# Substitutions in a minibinder against a PaaI family thioesterase

The target, a bacterial PaaI family thioesterase: MYMVMQLPAIHPFGETIGLRIDEQGPGRSICSLEVAPGVHHNPHQVAHGAVLYALADTGMGIALYPTLDKGESCTTIEIKITYFRPAPAGIIRCETALLNRGRTIANLDSRLYLGDKLIAQANGNFAILKPRGQVVAAP

The starting minibinder, 86 residues long: SSSPEVKAERKMIRELIAKAMQGDDEAVDALFAYPQASASFLFYFQSQANNIPEELFKHILKHLKKMDQSNKAVRFFIAYLEKMLA

Backbone model:
Amino acid sequence: MYMVMQLPAIHPFGETIGLRIDEQGPGRSICSLEVAPGVHHNPHQVAHGAVLYALADTGMGIALYPTLDKGESCTTIEIKITYFRPAPAGIIRCETALLNRGRTIANLDSRLYLGDKLIAQANGNFAILKPRGQVVAAP
Amino acid sequence: SSSPEVKAERKMIRELIAKAMQGDDEAVDALFAYPQASASFLFYFQSQANNIPEELFKHILKHLKKMDQSNKAVRFFIAYLEKMLA
Repeated sequence: MYMVMQLPAIHPFGETIGLRIDEQGPGRSICSLEVAPGVHHNPHQVAHGAVLYALADTGMGIALYPTLDKGESCTTIEIKITYFRPAPAGIIRCETALLNRGRTIANLDSRLYLGDKLIAQANGNFAILKPRGQVVAAP
Repeated sequence: SSSPEVKAERKMIRELIAKAMQGDDEAVDALFAYPQASASFLFYFQSQANNIPEELFKHILKHLKKMDQSNKAVRFFIAYLEKMLA
């Protein structure tokens, strides 16, 4: 036994809303979430836009982490999301790609699907923080 | 909230990650048995990388090199660990 660690809290907010990490690679991720009406619906009985935002933001972080050098961390600067279609039920799949990894700013693209239908698209800028490798709080 | 099946899977993955972080090789094997488990482990490890002792990096890397190299997640994690240990 090399060390004793507390039981990990992988992503407390993501766990609360049922977010799943399906795949990760350098500059790439796939996350998903099954729409649960009692948790995710807005008053019009479709998934709240904030749920799709959470998938995109998390997916972008997951895609970016493998590209970080030792001691680096990252945090969201901004995400623009555009909603194309409602998601009343089913599994929302979020596919993220790193478009540009600068020294201090990364740009990412997330595309959100219900089946084969594109329901939203997001573009995000993330800061890459260097000095201590401390855990970076989300803005 | 998530379905009971999703909640059970999430709990199992958390327990396996805790064991892997203590050097349990069988937990690592189990985590790489399917993509969601390995992706969750990779994300957790990467998010905590600056707080993990180098000895654990080396231990997990040694074990991963003994695993099935046709598994893309195994190869990706090996590459990541080698980068961080360089």

The target site combines a largely nonpolar surface (P8, I10, I21, I62, Y65 and P66) with polar and charged residues, including E15, R20, D22 and Q24, and a loop running from L68 to E72. The binder meets it mainly through helices 1, 3 and 5.

All structures and binding outcomes here are computed, and none has been checked by experiment. Each mutant is compared with the template, the best design up to that point, which is initially the starting sequence.

## K83H

Q: Binder K83, in helix 5, hydrogen-bonds to the backbone of target P66, T67 and L68 and forms a salt bridge with D69. What does histidine do here?

A: Predicted affinity stays about the same. H83 only grazes target L68 and D69, and the salt bridge between binder E9 and target R20 also disappears. These polar links may add little because water competes for them.

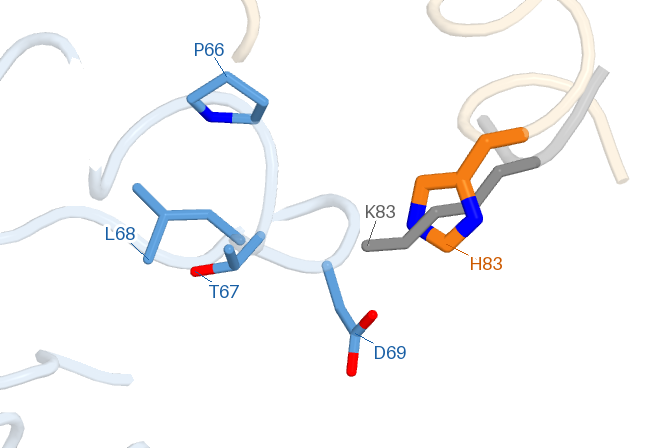
K83H, with the old side chain in gray, the new in orange, and target P66, T67, L68 and D69 in blue. Throughout, dashed lines are the polar contacts of just the one model drawn; some don't hold up in repeat predictions, and the text doesn't count them.

## F43Q

Q: Binder F43, in helix 3, rests against target I10, H11, I21, I62 and Y65. How does glutamine compare?

A: Predicted affinity decreases, and the mutant cannot be placed reliably on the target. A polar amide probably suits this mostly hydrophobic patch poorly.

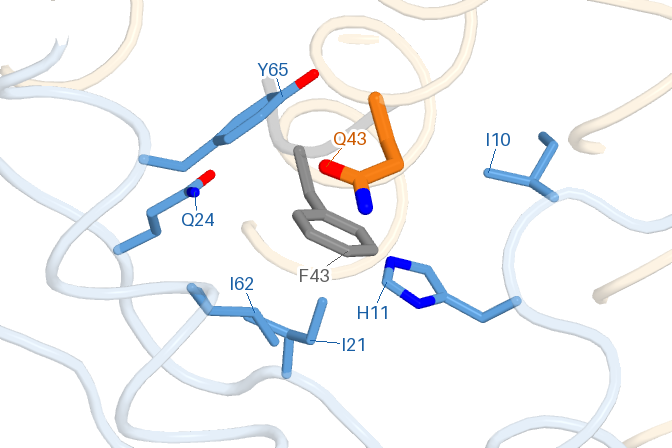
F43Q among target I10, H11, I21, Q24, I62 and Y65.

## F76N

Q: In binder helix 5, F76 lies against target Q24, G25, P26 and P66. What follows when it becomes asparagine?

A: There is a large decrease in predicted affinity. No dependable bound arrangement emerges, which suggests that a small polar group cannot replace an aromatic face against the target's prolines.

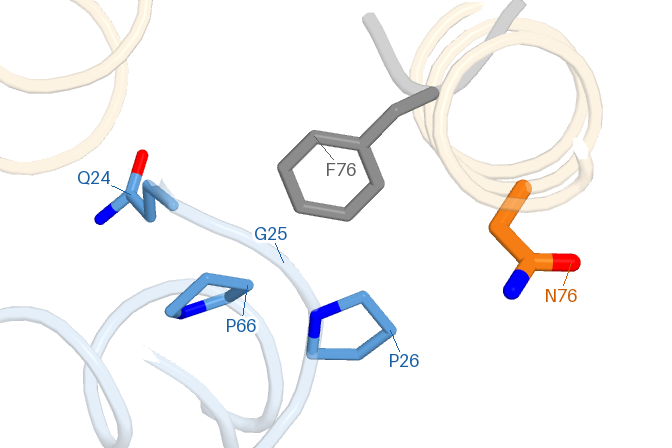
F76N overlaid on the template's pose, with target Q24, G25, P26 and P66.

## E15G

Q: The binder's E15, in helix 1, just brushes target L7. Does changing it to glycine matter?

A: Predicted affinity is essentially unchanged. G15 has the same marginal contact, so there is probably little to lose here, although binder N50 gives up a hydrogen bond to the backbone of target G71.

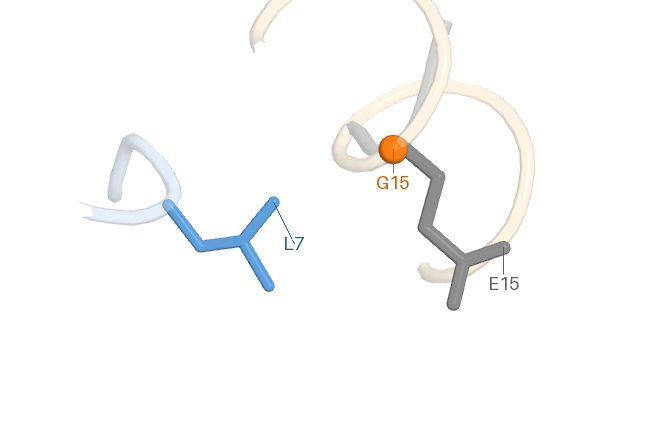
Binder substitution E15G beside target L7.

## Q22W

Q: Binder Q22, in helix 1, makes glancing contact with target M1, Y2, V4 and M5. What is the effect of tryptophan?

A: Predicted affinity holds level. W22 finds no lasting partner, so its large ring apparently goes unused. Elsewhere, binder Y44 gains contact with target I10, while binder E9 loses its salt bridge to target R20.

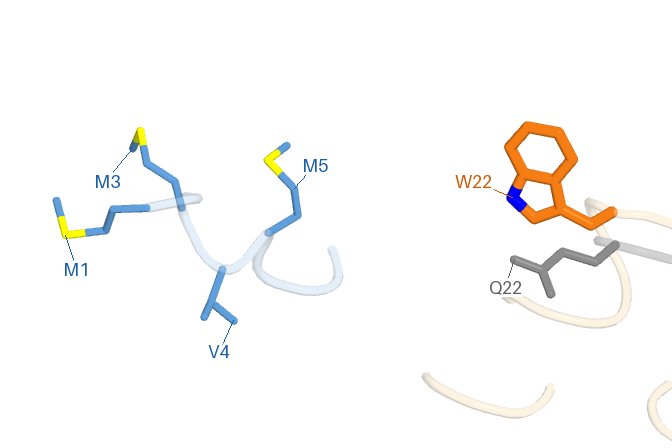
Q22W with target M1, M3, V4 and M5.

## N51I

Q: N51 sits in a binder loop and has no consistent contact with the target. How does isoleucine fare?

A: The mutant roughly matches the template in predicted affinity. I51 likewise stays unengaged, the likely reason, although binder Y44 now meets target M5.

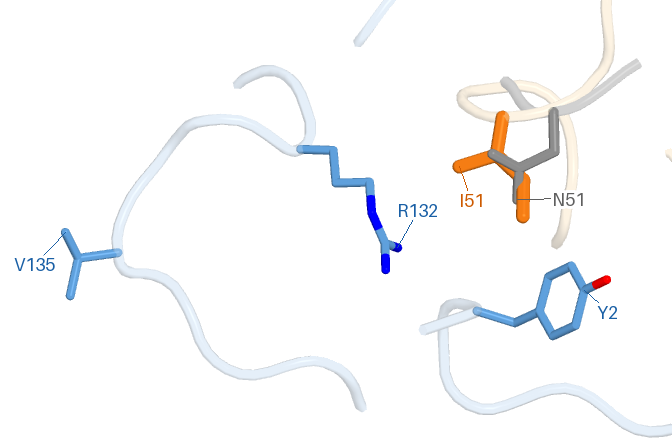
N51I with target Y2, R132 and V135.

## F43R

Q: What if arginine replaces binder F43, the helix 3 ring against target I10, H11, I21, I62 and Y65?

A: Predicted affinity decreases, and the binding geometry becomes uncertain. Burying a charge among mostly nonpolar side chains is probably costly.

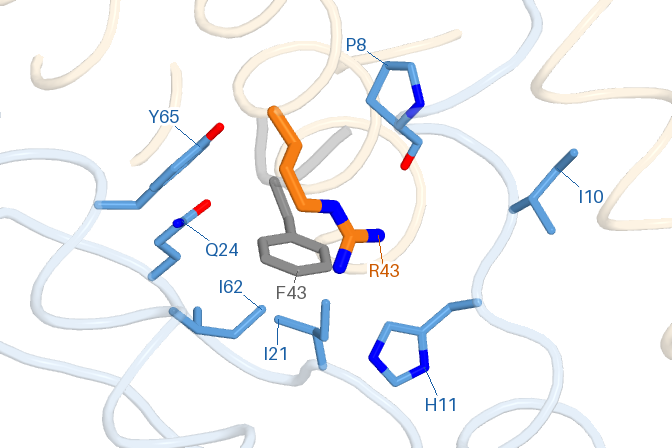
F43R among target P8, I10, H11, I21, Q24, I62 and Y65.

## E55V

Q: Binder E55, in helix 4, scarcely reaches target Y2. What happens with valine?

A: Predicted affinity decreases sharply, and the complex cannot be modelled with confidence. The faint original contact does not explain this. Valine's low helix propensity might disturb the binder itself, but that is conjecture.

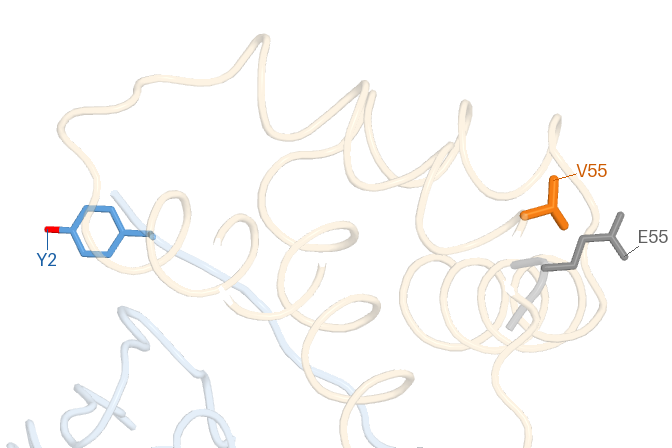
E55V with target Y2.

## F43V

Q: Valine now takes the place of binder F43, which contacts target I10, H11, I21, I62 and Y65. What results?

A: Predicted affinity shows no clear change. V43 keeps only target Y65, and binder Q46 loses target Q24 and P66. However, binder P35, Q36 and A39 gain contacts with target D22, the I21 backbone and Q24, respectively. Helix 3 may settle differently and so compensate for the smaller side chain.

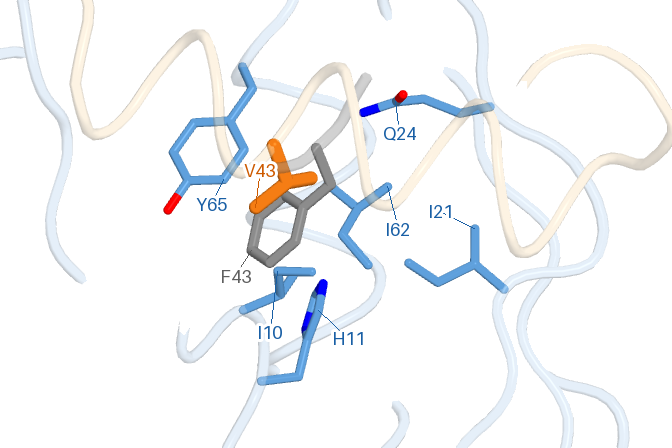
F43V among target I10, H11, I21, Q24, I62 and Y65.

## Y80W

Q: Binder Y80, in helix 5, lightly touches target P66. Does tryptophan make a difference?

A: Predicted affinity remains similar. W80 touches target P66 just as lightly, so the larger ring seems to add no useful packing. Binder N50 loses its contacts with target G71.

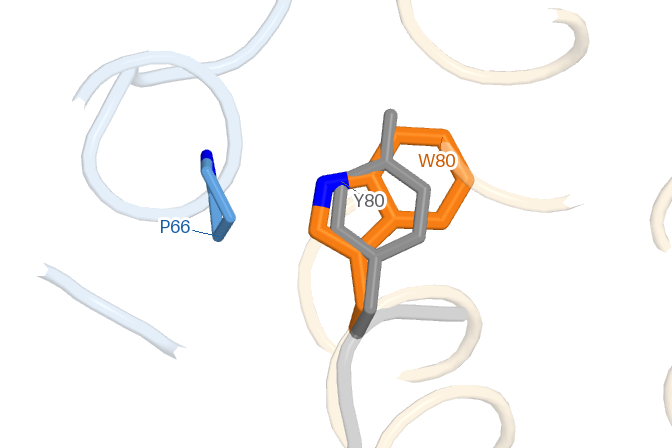
Y80W beside target P66.

## Q36R

Q: From helix 3, binder Q36 hydrogen-bonds to target R20. How does arginine perform there?

A: Predicted affinity increases, and this mutant becomes the template. R36 forms a salt bridge with target D22 and lies against target R20, which binder V6 now also contacts. The new ion pair and packing probably outweigh repulsion between the neighbouring arginines.

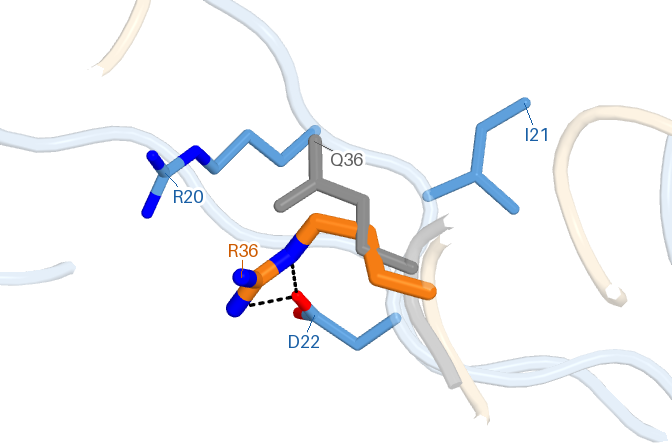
Q36R with target R20, I21 and D22.

## F43L

Q: In the template carrying R36, binder F43 contacts target H11, I21, I62 and Y65. What does leucine do?

A: Predicted affinity decreases steeply, with no trustworthy placement of the binder. Since valine is tolerated, albeit in the earlier template, neither hydrophobicity nor size alone explains this position. Exact side-chain shape may matter.

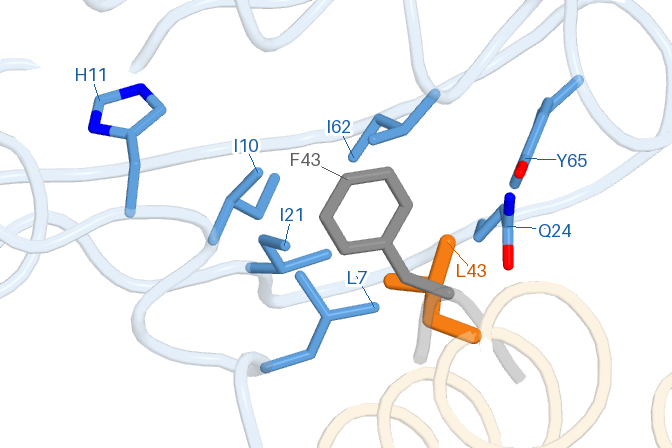
F43L among target L7, I10, H11, I21, Q24, I62 and Y65.

## Q46G

Q: Binder Q46, in helix 3, hydrogen-bonds to target Q24 and leans on Y65 and P66. How does glycine compare?

A: The substitution greatly decreases predicted affinity and leaves the binding mode unresolved. Glycine removes the side chain and may also loosen the helix. That could explain the contrast with F43V, where binder Q46 loses some contacts at no net cost.

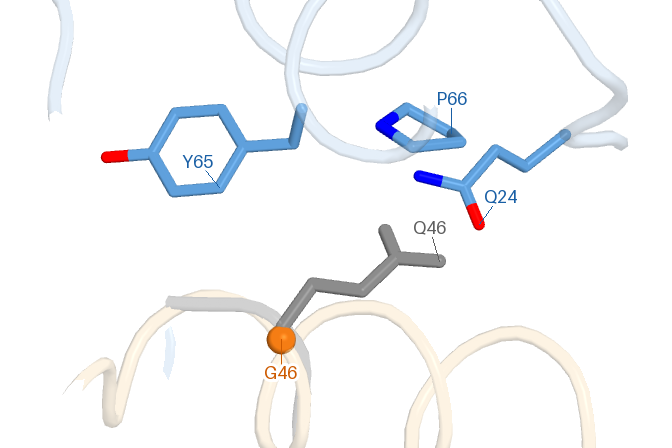
Q46G overlaid on the template's pose, with target Q24, Y65 and P66.

## L42T

Q: In this template, binder L42 of helix 3 only skims target Q24. What comes of threonine?

A: Predicted affinity increases greatly, so T42 joins R36 in the template. T42 hydrogen-bonds to target Q24, and binder N50 gains a hydrogen bond to the backbone of target E72. A small hydroxyl-bearing side chain probably suits the glutamine's amide better than leucine does.

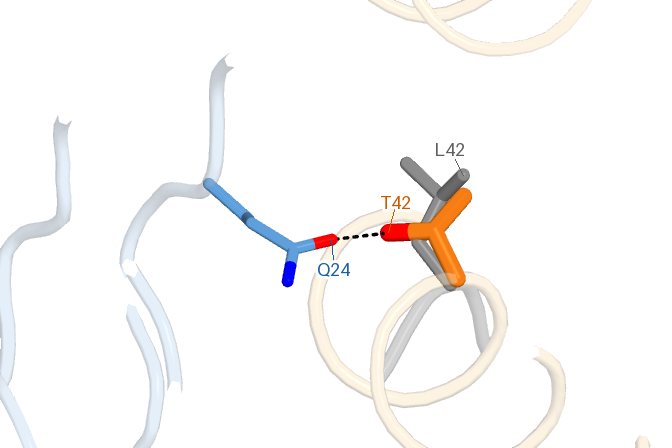
L42T beside target Q24.

## A39R

Q: Binder A39, in helix 3, now sits against target E23 and Q24. What is the result with arginine?

A: A large decrease in predicted affinity follows. R39 contacts target I21 and D22, hydrogen-bonding to the latter's backbone, and binder R10 gains a bond to the backbone of target E15. Yet binder E9, R14 and I17 lose contacts with target R20, A9 and L7, respectively. The added bulk may shift helix 1 out of position.

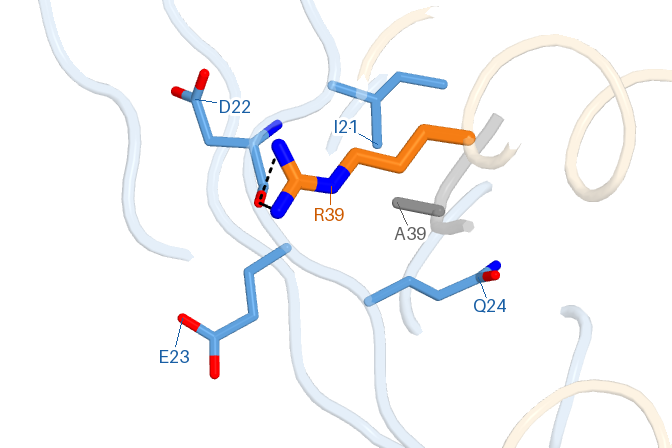
A39R with target I21, D22, E23 and Q24.

## R10H

Q: Binder R10, in helix 1, lies against target E15 and forms a salt bridge with it. How does histidine fare?

A: Predicted affinity increases, and H10 is carried into the template. It still touches target E15, adds G18 and hydrogen-bonds to the L19 backbone. Binder V6 and A39 gain contacts with target G18 and I21, respectively. A closer fit around the compact ring seems to outweigh the lost salt bridge.

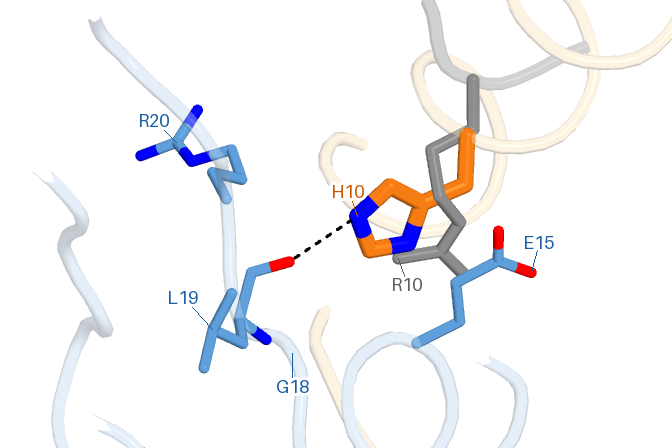
R10H with target E15, G18, L19 and R20.

## M84Q

Q: Binder M84, in helix 5, rests on target D69 and K70. What changes with glutamine?

A: Predicted affinity hardly moves. Q84 hydrogen-bonds to the backbone of target L68 and K70, while binder K83 loses its own bond to target L68. The exchange appears roughly even.

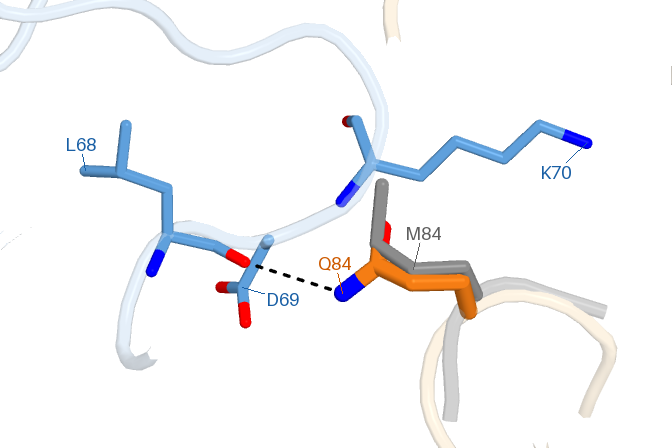
M84Q with target L68, D69 and K70.

## R36D

Q: Binder R36 lies against the like-charged target R20 and pairs with target D22. What does reversing its charge with aspartate do?

A: Predicted affinity decreases. D36 forms a salt bridge with target R20, but the D22 pairing is gone, and binder V6 loses target G18 and R20. The new ion pair probably cannot repay those losses.

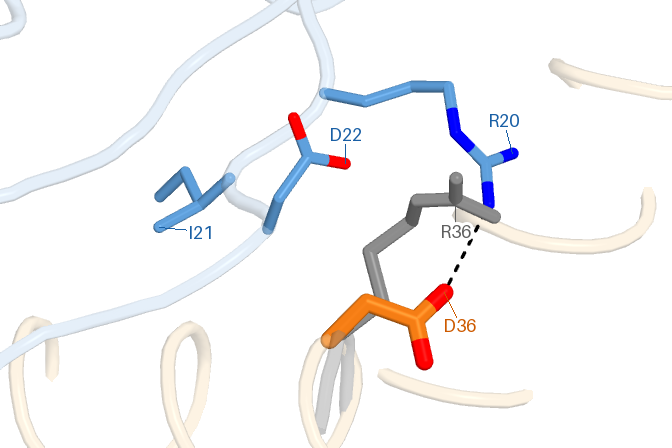
R36D with target R20, I21 and D22.

## R14A

Q: Binder R14, in helix 1, contacts target I10 and forms a salt bridge with target E15. What if it is trimmed to alanine?

A: Predicted affinity is about the same. A14 makes only faint contact with target L7, P8 and I10, suggesting that the arginine's interactions are dispensable in this template.

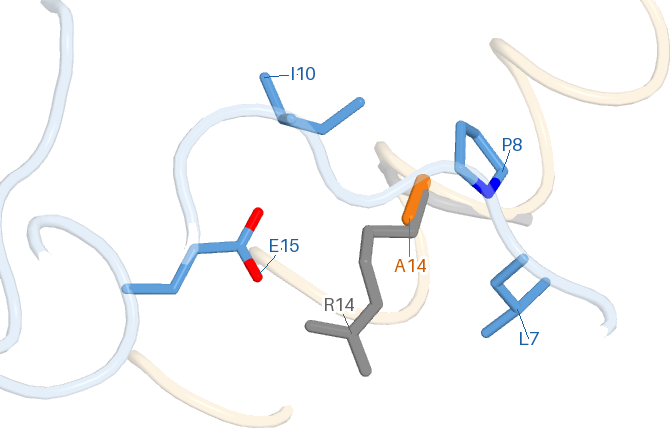
R14A with target L7, P8, I10 and E15.

## The final design

The best design combines R10H, Q36R and L42T. Its predicted affinity is far higher than that of the starting sequence, and its interface is modelled with confidence.

Its sequence: SSSPEVKAEHKMIRELIAKAMQGDDEAVDALFAYPRASASFTFYFQSQANNIPEELFKHILKHLKKMDQSNKAVRFFIAYLEKMLA

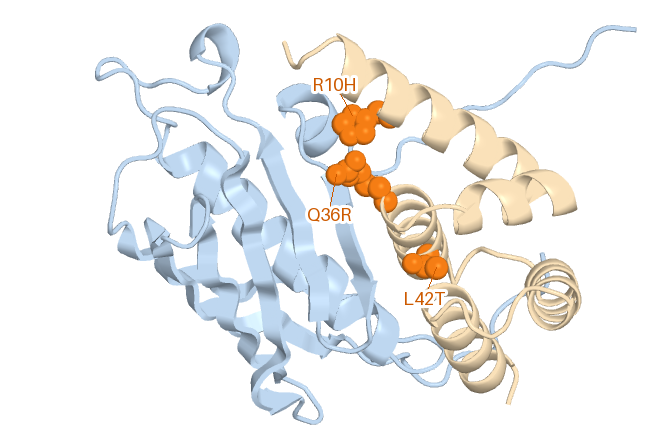
The whole final complex, with the target in pale blue, the binder in pale orange and the side chains that differ from the start as orange spheres.

## What this target wants from a binder

The predictions favor nonpolar packing flanked by well-placed polar groups. Binder F43 covers target I21, I62 and Y65, and binder F76 lies across target P26 and P66. Binder T42 and Q46 both hydrogen-bond to target Q24, with the small hydroxyl-bearing residue at 42 bringing the largest predicted gain. Arginine is favored at binder position 36, where it reaches target D22, and histidine at 10, where it meets the backbone of target L19.

The substitutions to avoid in the binder, by these predictions, are asparagine at 76, glycine at 46, bulky arginine at 39, aspartate at 36 and, for unclear reasons, valine at 55. At 43, glutamine, arginine and leucine all decrease predicted affinity, and valine is the only tested replacement that holds level. Binder positions 14, 15, 22, 51, 80, 83 and 84 each tolerate the substitution tried. Overall, the predictions favor side chains that fit their own spot while preserving the packing around them, more than salt bridges as such.